The target is the KIND domain of mouse FERM and PDZ domain-containing protein 2.

Target sequence: VTLASALQVRGEALSEEEIWSLLSLAAERLLEDLRNDSSDYVVCPWSLLLSAAGGLSFQDHVSHIEAAPFKAPELLQGSNEEGQPDASQMHVYSLGMTLYWSAGFRVPPNQPLQLQEPVHSLLLAMCEDQPRRRQPLQAVLEACRIHQEEVAVYPAPASLHISRLVGLVLGTISEVERRVVEE

Starting nanobody, numbered sequentially along its chain: QVQLVESGGGLVQPGGSLRLSCAASGRGIYLSAINWVRQPPGKGLEWVSGIRMFGGGAVYADSVEGRFTIIRDNDKKMVYLQMTSLKTEDTAVYYCAKDKGYYYSGTLDFDSEGQGTQVTVSS

Here is the predicted structure of the unmutated complex.
């Protein structure tokens, strides 16, 4: 399922721990895709794919309208200062915007997002307009590692939080189908 | 910095409809909540409605709930206030405003606001 569809079905924003889990898995996947020269996509809620096994991947089949708010500013400016923008820095921006969008999903504007430090500041640092001021991908991965060490004696792996989210979404669909058949 | 420009005000009869527009520009607009506030003649500011530009929903003051609809268009960086069933007490200068934080804190202490647009509801 896409991240967008999962949130739509569940009807509420990602929790802070779900944000950390997505951040960790997405940053790892971005690093791998960048190494393999296979990151020709825009990270956004409709390009981010979640599996029932707790896997995360990206697709490139997304409308320009849906992707536009998530594109790094230097991409939209084109050949402004340098010949080509850094793909890693553009993806960090898009990932930060995607997770910030997810943390605010259906949150009323008179209520704060349920994000605490350090994740709130980390996401904002990922969304910096200037690439040089933006948190690099390696620092994002390090922040995720530090968080995992701090959270509990038995920290749940990031894939478990994703599996639970996808399982809830699929369970909701199955319950609706079962009720329709029984009526 | 976020810059805001309101338009669409005018004279309308009670029961009528009007749509206000807020054109937003500048950095960070997607991380902001945008609000409509109004100032009736001889009175202080009154919060009307707010919308999170990114991922969030809308909220309304009790006095306008069911009559006003706040709408965002992130592609055009526009926020609209669709007003219906207008009453004479809706007469005011309407402003769109950005809170200093990432949500409306309830203090009417905005870090950006436009010049305002006049709405007059009278027979």
């Amino acid at each position: 399922v896409t991240l967008a569809s999962a949130l739509q079905v569940r009807g509420e924003a990602l929790s802070e721990e779900e944000i950390w889990s997505l951040l960790s898995l997405a940053a790892e996947r971005l690093l791998e895709d960048l190494r393999n020269d296979s990151s020709d996509y825009v990270v956004c809620p409709w390009s981010l794919l979640l599996s029932a096994a707790g896997g995360l991947s990206f697709q490139d089949h997304v409308s320009h309208i849906e992707a536009a708010p998530f594109k790094a500013p230097e991409l939209l400016q084109g050949s402004n200062e340098e010949g080509q923008p850094d793909a890693s820095q553009m993806h960090v921006y898009s990932l930060g915007m995607t997770l910030y969008w997810s943390a605010g999903f259906r949150v009323p504007p008179n209520q704060p997002l349920q994000l605490q430090e350090p994740v709130h500041s980390l996401l904002l640092a990922m969304c910096e307009d200037q690439p040089r001021r933006r948190q690099p991908l390696q620092a994002v991965l390090e922040a995720c590692r530090i968080h995992q060490e701090e959270v509990a004696v038995y920290p749940a792996p990031a894939s478990l939080h994703i599996s639970r989210l996808v399982g809830l979404v699929l369970g909701t669909i199955s319950e609706v189908e079962r009720r329709v058949v029984e009526e | 910095q976020v810059q805001l420009v309101e338009s669409g005000g005018g004279l309308v009869q009670p029961g009528g409809s009007l749509r206000l527009s807020c054109a937003a520009s500048g950095r960070g607009i997607y991380l902001s909540a945008i609000n409509w506030v109004r100032q009736p003649p001889g009175k202080g500011l009154e919060w009307v409605s707010g919308i999170r530009m990114f991922g969030g929903g809308a909220v309304y003051a009790d006095s306008v709930e069911g009559r006003f609809t706040i709408i965002r268009d992130n592609d055009k960086k526009m926020v609209y206030l669709q007003m219906t069933s207008l009453k004479t007490e809706d007469t005011a200068v309407y402003y769109c405003a950005k809170d200093k934080g990432y949500y409306y804190s309830g203090t009417l202490d905005f870090d950006s606001e436009g010049q305002g647009t006049q709405v007059t509801v009278s027979s």

All structures and binding outcomes here are computed, and none has been measured.

What does G55D do to the starting binder, which has no reliably modelled position on the target and so no known partners for its Gly55? Computed binding stays about the same, and the start remains the working design. The binder's placement is still uncertain, so there are no contacts to interpret.

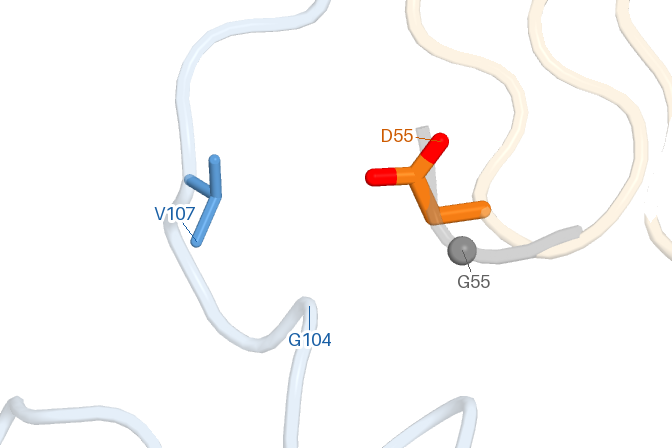
G55D near target Gly104 and Val107, with the old binder laid onto the new pose, the old side chain in gray, the new one in orange and target residues in blue. Dashes in these pictures mark polar contacts in a single prediction; the description keeps to bonds found in a majority of the models.

How does the same binder respond to Y103F, which removes the hydroxyl from its Tyr103, another residue whose partners are unknown? Computed binding goes down, and the replacement is dropped. Neither version docks convincingly, which leaves the decline without a structural explanation.

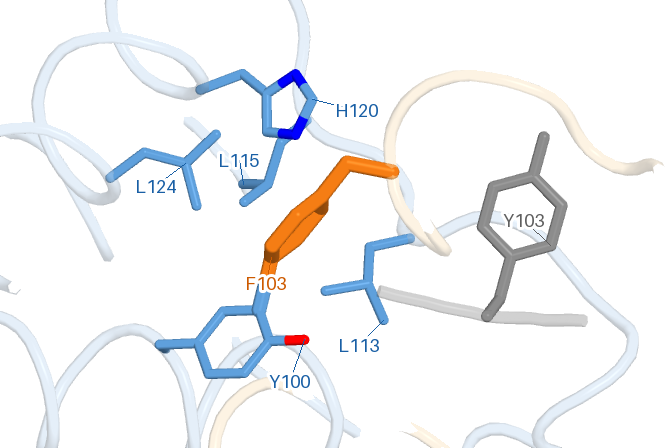
Y103F with target Tyr100, Leu113, Leu115, His120 and Leu124, the old binder laid onto the new pose.

What happens when F54L and G55D are made together, with no dependable contacts to go on for the binder's Phe54 or Gly55? Computed binding goes up sharply, and this becomes the working design. The binder now takes a well-defined position, with Leu54 against a hydrophobic patch formed by the target's helical residues Pro69, Phe70, Met97 and Trp101. Its Asp55 only grazes target Trp101 and Gly104. Since G55D alone made little difference, leucine probably drives the gain, although it may need the aspartate beside it. Its smaller, branched side chain may fit where a rigid ring cannot.

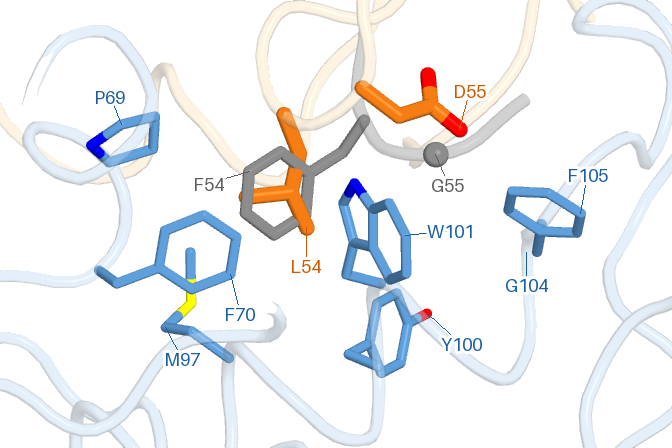
F54L and G55D with target Pro69, Phe70, Met97, Tyr100, Trp101, Gly104 and Phe105.

Given the light contact of binder Asp55 with target Trp101 and Gly104, what follows from D55M? Computed binding goes down, so aspartate stays. Methionine does lie against target Tyr100 and Trp101, but contacts shift elsewhere. Binder Arg27 trades target Asp129 for a salt bridge with Glu128, and the backbone of binder Leu31 gains a hydrogen bond to target Tyr100. Meanwhile, the binder's Gly28 loses its hydrogen bond to Asp129 and its Tyr30 leaves target Pro69. These losses may outweigh the added contact.

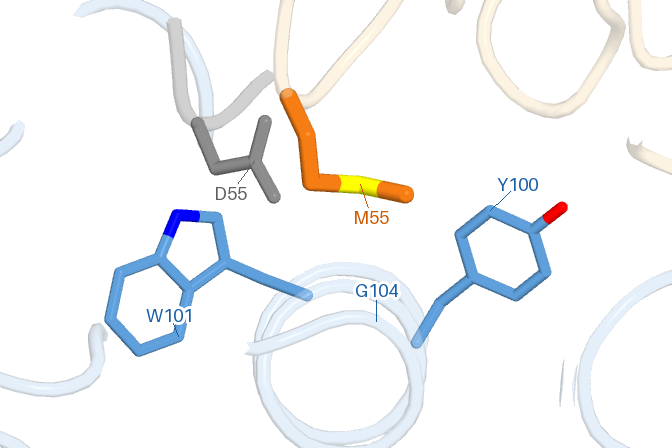
D55M beside target Tyr100, Trp101 and Gly104.

What is the effect of Y102R, where the binder's Tyr102 rests against target Tyr100 and Leu113? This design sends computed binding down and is set aside. Arginine keeps the Tyr100 contact but reaches target Leu124 instead of Leu113, and binder Leu31 loses target Cys127. New hydrogen bonds elsewhere apparently do not compensate. This largely nonpolar surface probably suits an aromatic ring better than a flexible, charged side chain.

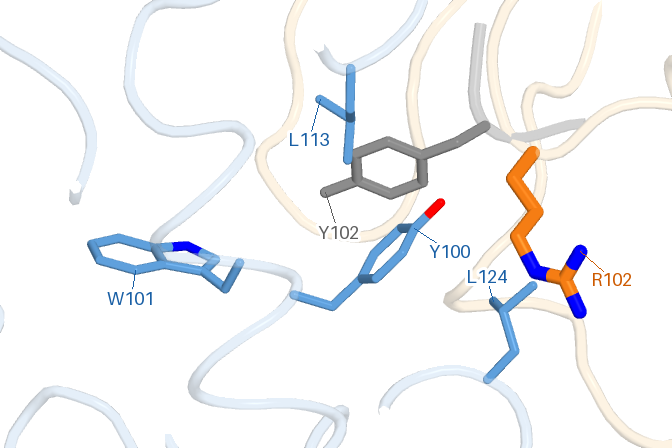
Y102R among target Tyr100, Trp101, Leu113 and Leu124.

How does the pair L54Y and D55M fare, when binder Leu54 meets target Pro69, Phe70, Met97 and Trp101, and binder Asp55 skims Trp101 and Gly104? Computed binding goes down steeply, and neither replacement is kept. The binder can no longer be placed reliably. D55M alone was less damaging and preserved the docking, so tyrosine is the likely source of the further loss. Together with the Phe54 designs, this suggests that an aromatic ring is too bulky or too rigid for the patch.

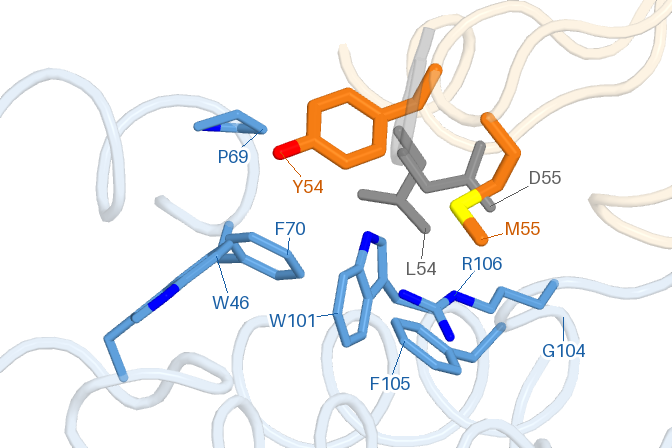
L54Y and D55M with target Trp46, Pro69, Phe70, Trp101, Gly104, Phe105 and Arg106.

What comes of G57W, which puts a large ring where the binder's Gly57 just reaches target Pro109? Computed binding is essentially unchanged, and glycine stays. Tryptophan spreads along the target loop at Arg106, Val107, Pro108 and Pro109, but binder Arg52 loses its hydrogen bond to the Pro108 backbone. The extra surface and the lost bond may roughly cancel.

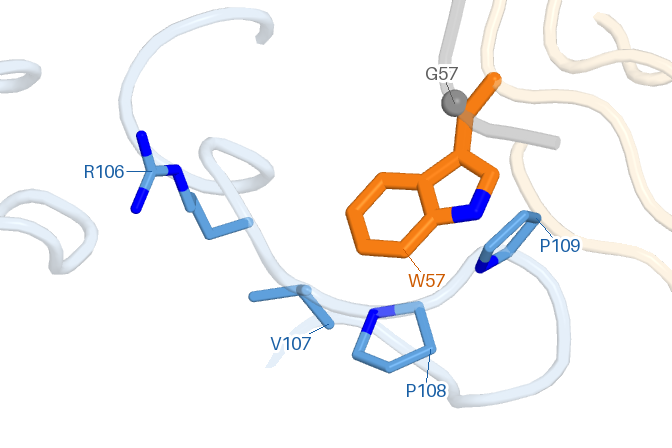
G57W along target Arg106, Val107, Pro108 and Pro109.

What does Y103F do in the present working design, whose Tyr103 lies along target Asn110, Gln111 and Pro112? This time computed binding holds level, and the replacement is not adopted. Phenylalanine retains Gln111 and Pro112 but loses Asn110, while binder Arg52 loses its bond to target Pro108 and binder Arg27 gains a salt bridge with target Glu81. The hydroxyl seems dispensable here, although removing it hurt the starting binder, so a replacement's effect can depend on the surrounding sequence.

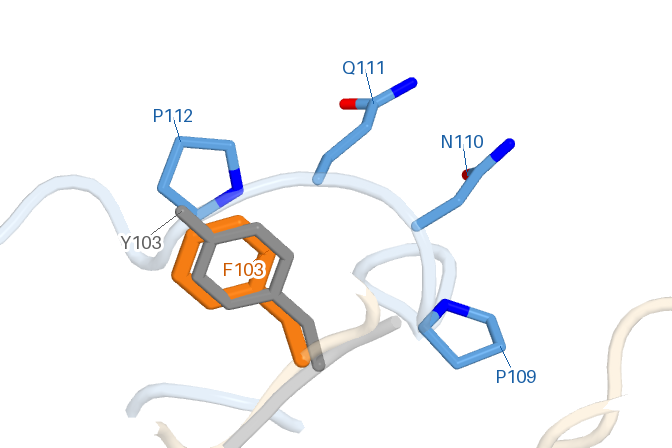
Y103F beside target Pro109, Asn110, Gln111 and Pro112.

And if Y103T exchanges that same binder ring, with its contacts to target Asn110, Gln111 and Pro112, for a small polar side chain? There is little change in computed binding, and the working design keeps tyrosine. Threonine touches target Pro109 and Gln111 and forms a hydrogen bond to the Gln111 backbone. That may offset both the missing ring and a lost bond between binder Gly28 and target Asp129.

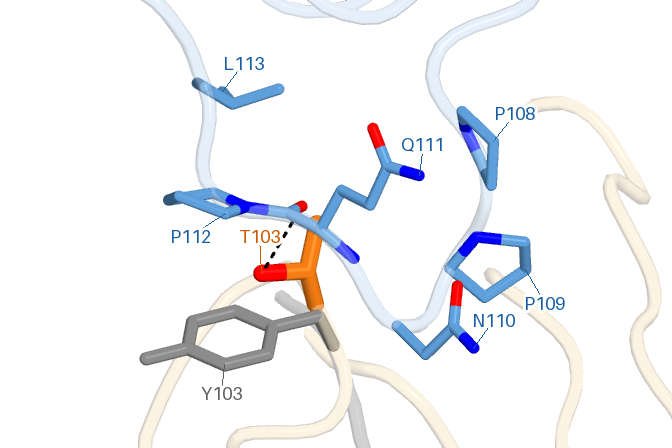
Y103T with target Pro108, Pro109, Asn110, Gln111, Pro112 and Leu113.

How does Y102F affect a binder whose Tyr102 sits against target Tyr100 and Leu113? Computed binding remains about where it was, so the replacement is not carried forward. Phenylalanine meets the same two residues, with a few contacts shifting elsewhere. Set beside the arginine result, this suggests that the ring matters at this position and the hydroxyl adds little.

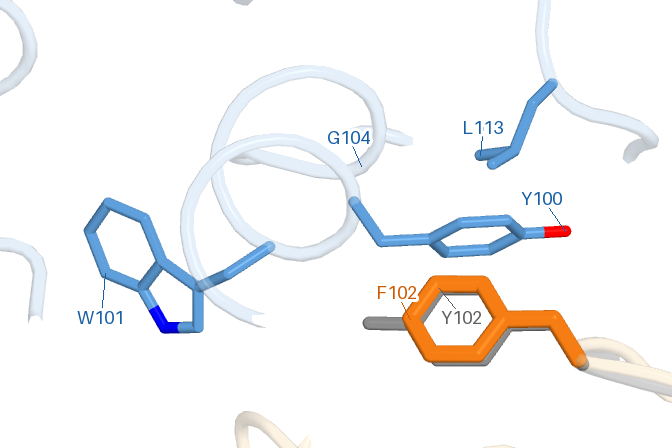
Y102F near target Tyr100, Trp101, Gly104 and Leu113.

What results from Y104V, given that the binder's Tyr104 holds target Pro109 through a hydrogen bond between their backbones? Computed binding goes up, and Val104 joins the working design. Valine makes the same backbone bond, so the contacts do not explain the gain. One possibility is that a compact, beta-branched residue helps the binder's loop hold a suitable shape.

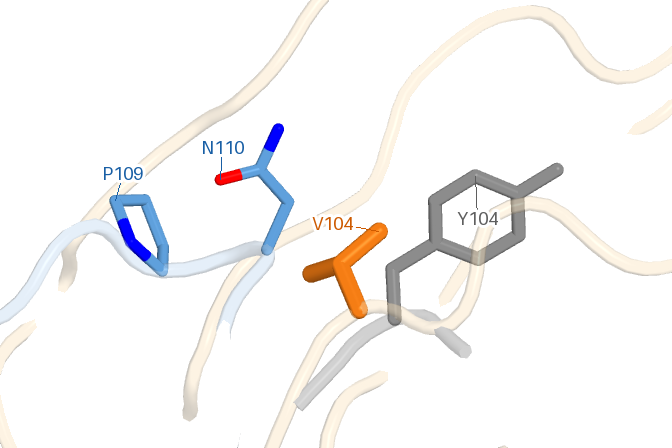
Y104V beside target Pro109 and Asn110.

Where does A58T lead, starting from a binder Ala58 that is only in marginal contact with target Pro109? It leaves computed binding much the same, and alanine is retained. Threonine hardly engages Pro109 either. Elsewhere, binder Val59 loses target Asn110, and binder Arg27 gains a salt bridge with target Glu128 while approaching the like-charged Arg133. Position 58 seems too peripheral to count for much.

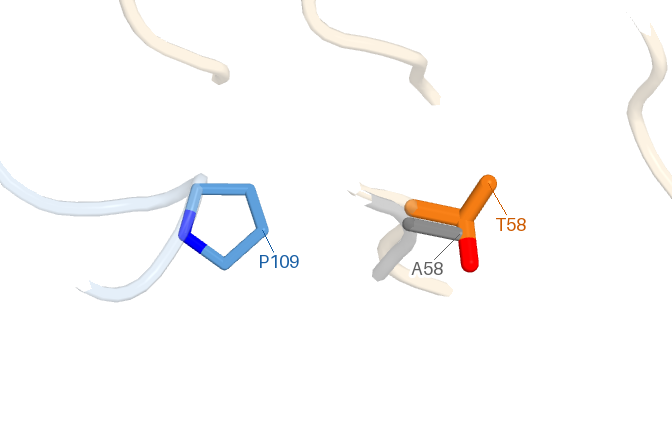
A58T next to target Pro109.

What if Y103G removes the binder side chain that runs along target Asn110, Gln111 and Pro112 altogether? Computed binding scarcely moves, and the working design stays as it is. Glycine makes only faint contact with target Pro109, while the binder's Val104 settles against that proline and its Leu54 reaches target Tyr100. These contacts may compensate, or the tyrosine may simply contribute less than its footprint suggests.

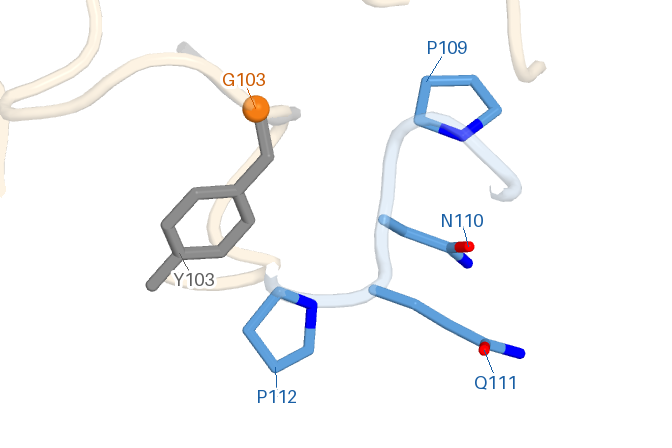
Y103G with target Pro109, Asn110, Gln111 and Pro112.

What do Y30F and A58I do together, when binder Tyr30 leans on target Pro69 and binder Ala58 brushes target Pro109? The pair leaves computed binding about level, and neither is kept. Phe30 preserves the Pro69 contact, and Ile58 remains at the fringe of Pro109. Both may be nearly neutral, since each plays its predecessor's part, though opposing effects cannot be excluded.

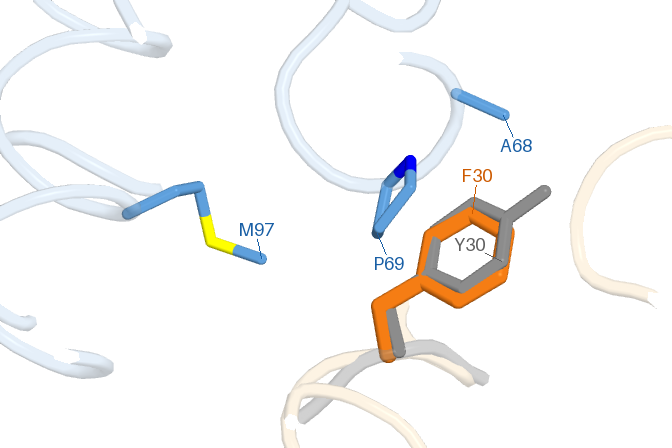
Y30F near target Ala68, Pro69 and Met97.

How does G101E turn out, at a binder glycine that has no lasting contact with the target? Computed binding goes up, and Glu101 enters the working design. Glutamate has no consistent target partner either, and binder Leu54 loses its contact with target Met97, so the contacts offer no explanation. Replacing glycine may restrain the loop, or the added charge may act at a distance.

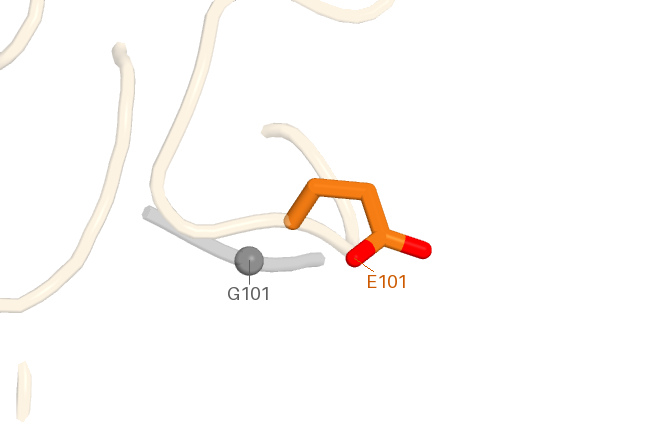
G101E, with no target residue close enough to be drawn.

What does Y103L bring, with the binder's Tyr103 still against target Asn110, Gln111 and Pro112? Computed binding shows no real change, and tyrosine stays. Leucine covers the same residues. The binder's Leu54 regains target Met97 and its Val104 presses on target Pro109, while its Arg52 loses the bond to target Pro108. Once the binder is well placed, position 103 appears to accept very different side chains.

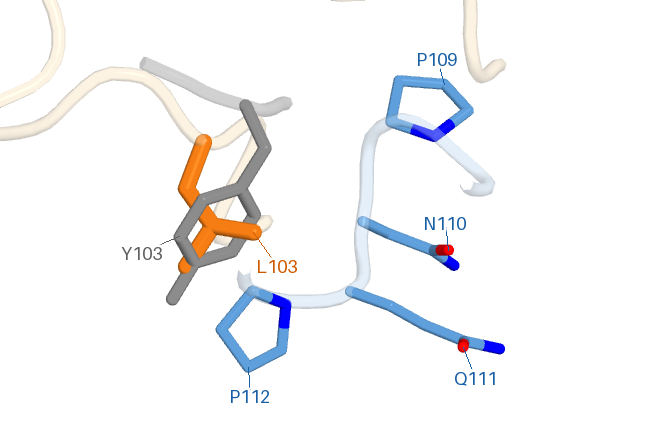
Y103L beside target Pro109, Asn110, Gln111 and Pro112.

The best design overall carries F54L, G55D, G101E and Y104V. Its computed binding is far above that of the start, and its interface is modelled with confidence.

Its sequence: QVQLVESGGGLVQPGGSLRLSCAASGRGIYLSAINWVRQPPGKGLEWVSGIRMLDGGAVYADSVEGRFTIIRDNDKKMVYLQMTSLKTEDTAVYYCAKDKEYYVSGTLDFDSEGQGTQVTVSS

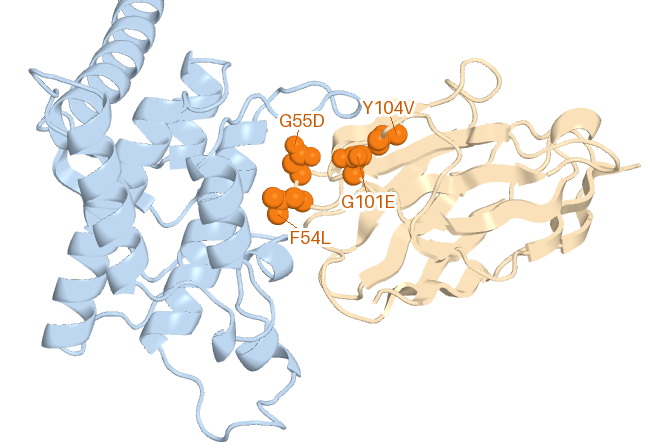
The whole final complex, with the target in pale blue, the binder in pale orange and the side chains that differ from the start as orange spheres.

Above all, the predictions favor a medium-sized aliphatic side chain at binder position 54, where leucine meets target Pro69, Phe70, Tyr100 and Trp101 in the best design. They prefer aspartate to methionine at position 55, and an aromatic ring at 102 against target Tyr100 and Leu113. Valine at binder position 104 and glutamate at 101 also raise computed binding, for reasons the contacts do not reveal.

Backbone hydrogen bonds support the modelled interface as well. Binder Arg52 bonds to the backbone of target Gly104, Val107 and Pro108, binder Val104 to that of Pro109, and the backbone of binder Gly28 to target Asp129. The binder's Tyr30 covers target Ala68 and Pro69, and its Leu31 meets target Met97, Tyr100 and Cys127. Gly28, Leu31 and Arg52 are never replaced, so their importance is inferred from the structure alone.

The predictions argue against phenylalanine or tyrosine at binder position 54, methionine at 55 and arginine at 102. They show little reward for added bulk at 57 or 58, or for varying 103, and they favor a well-fitted hydrophobic side chain on the target's helical patch over simply covering more surface.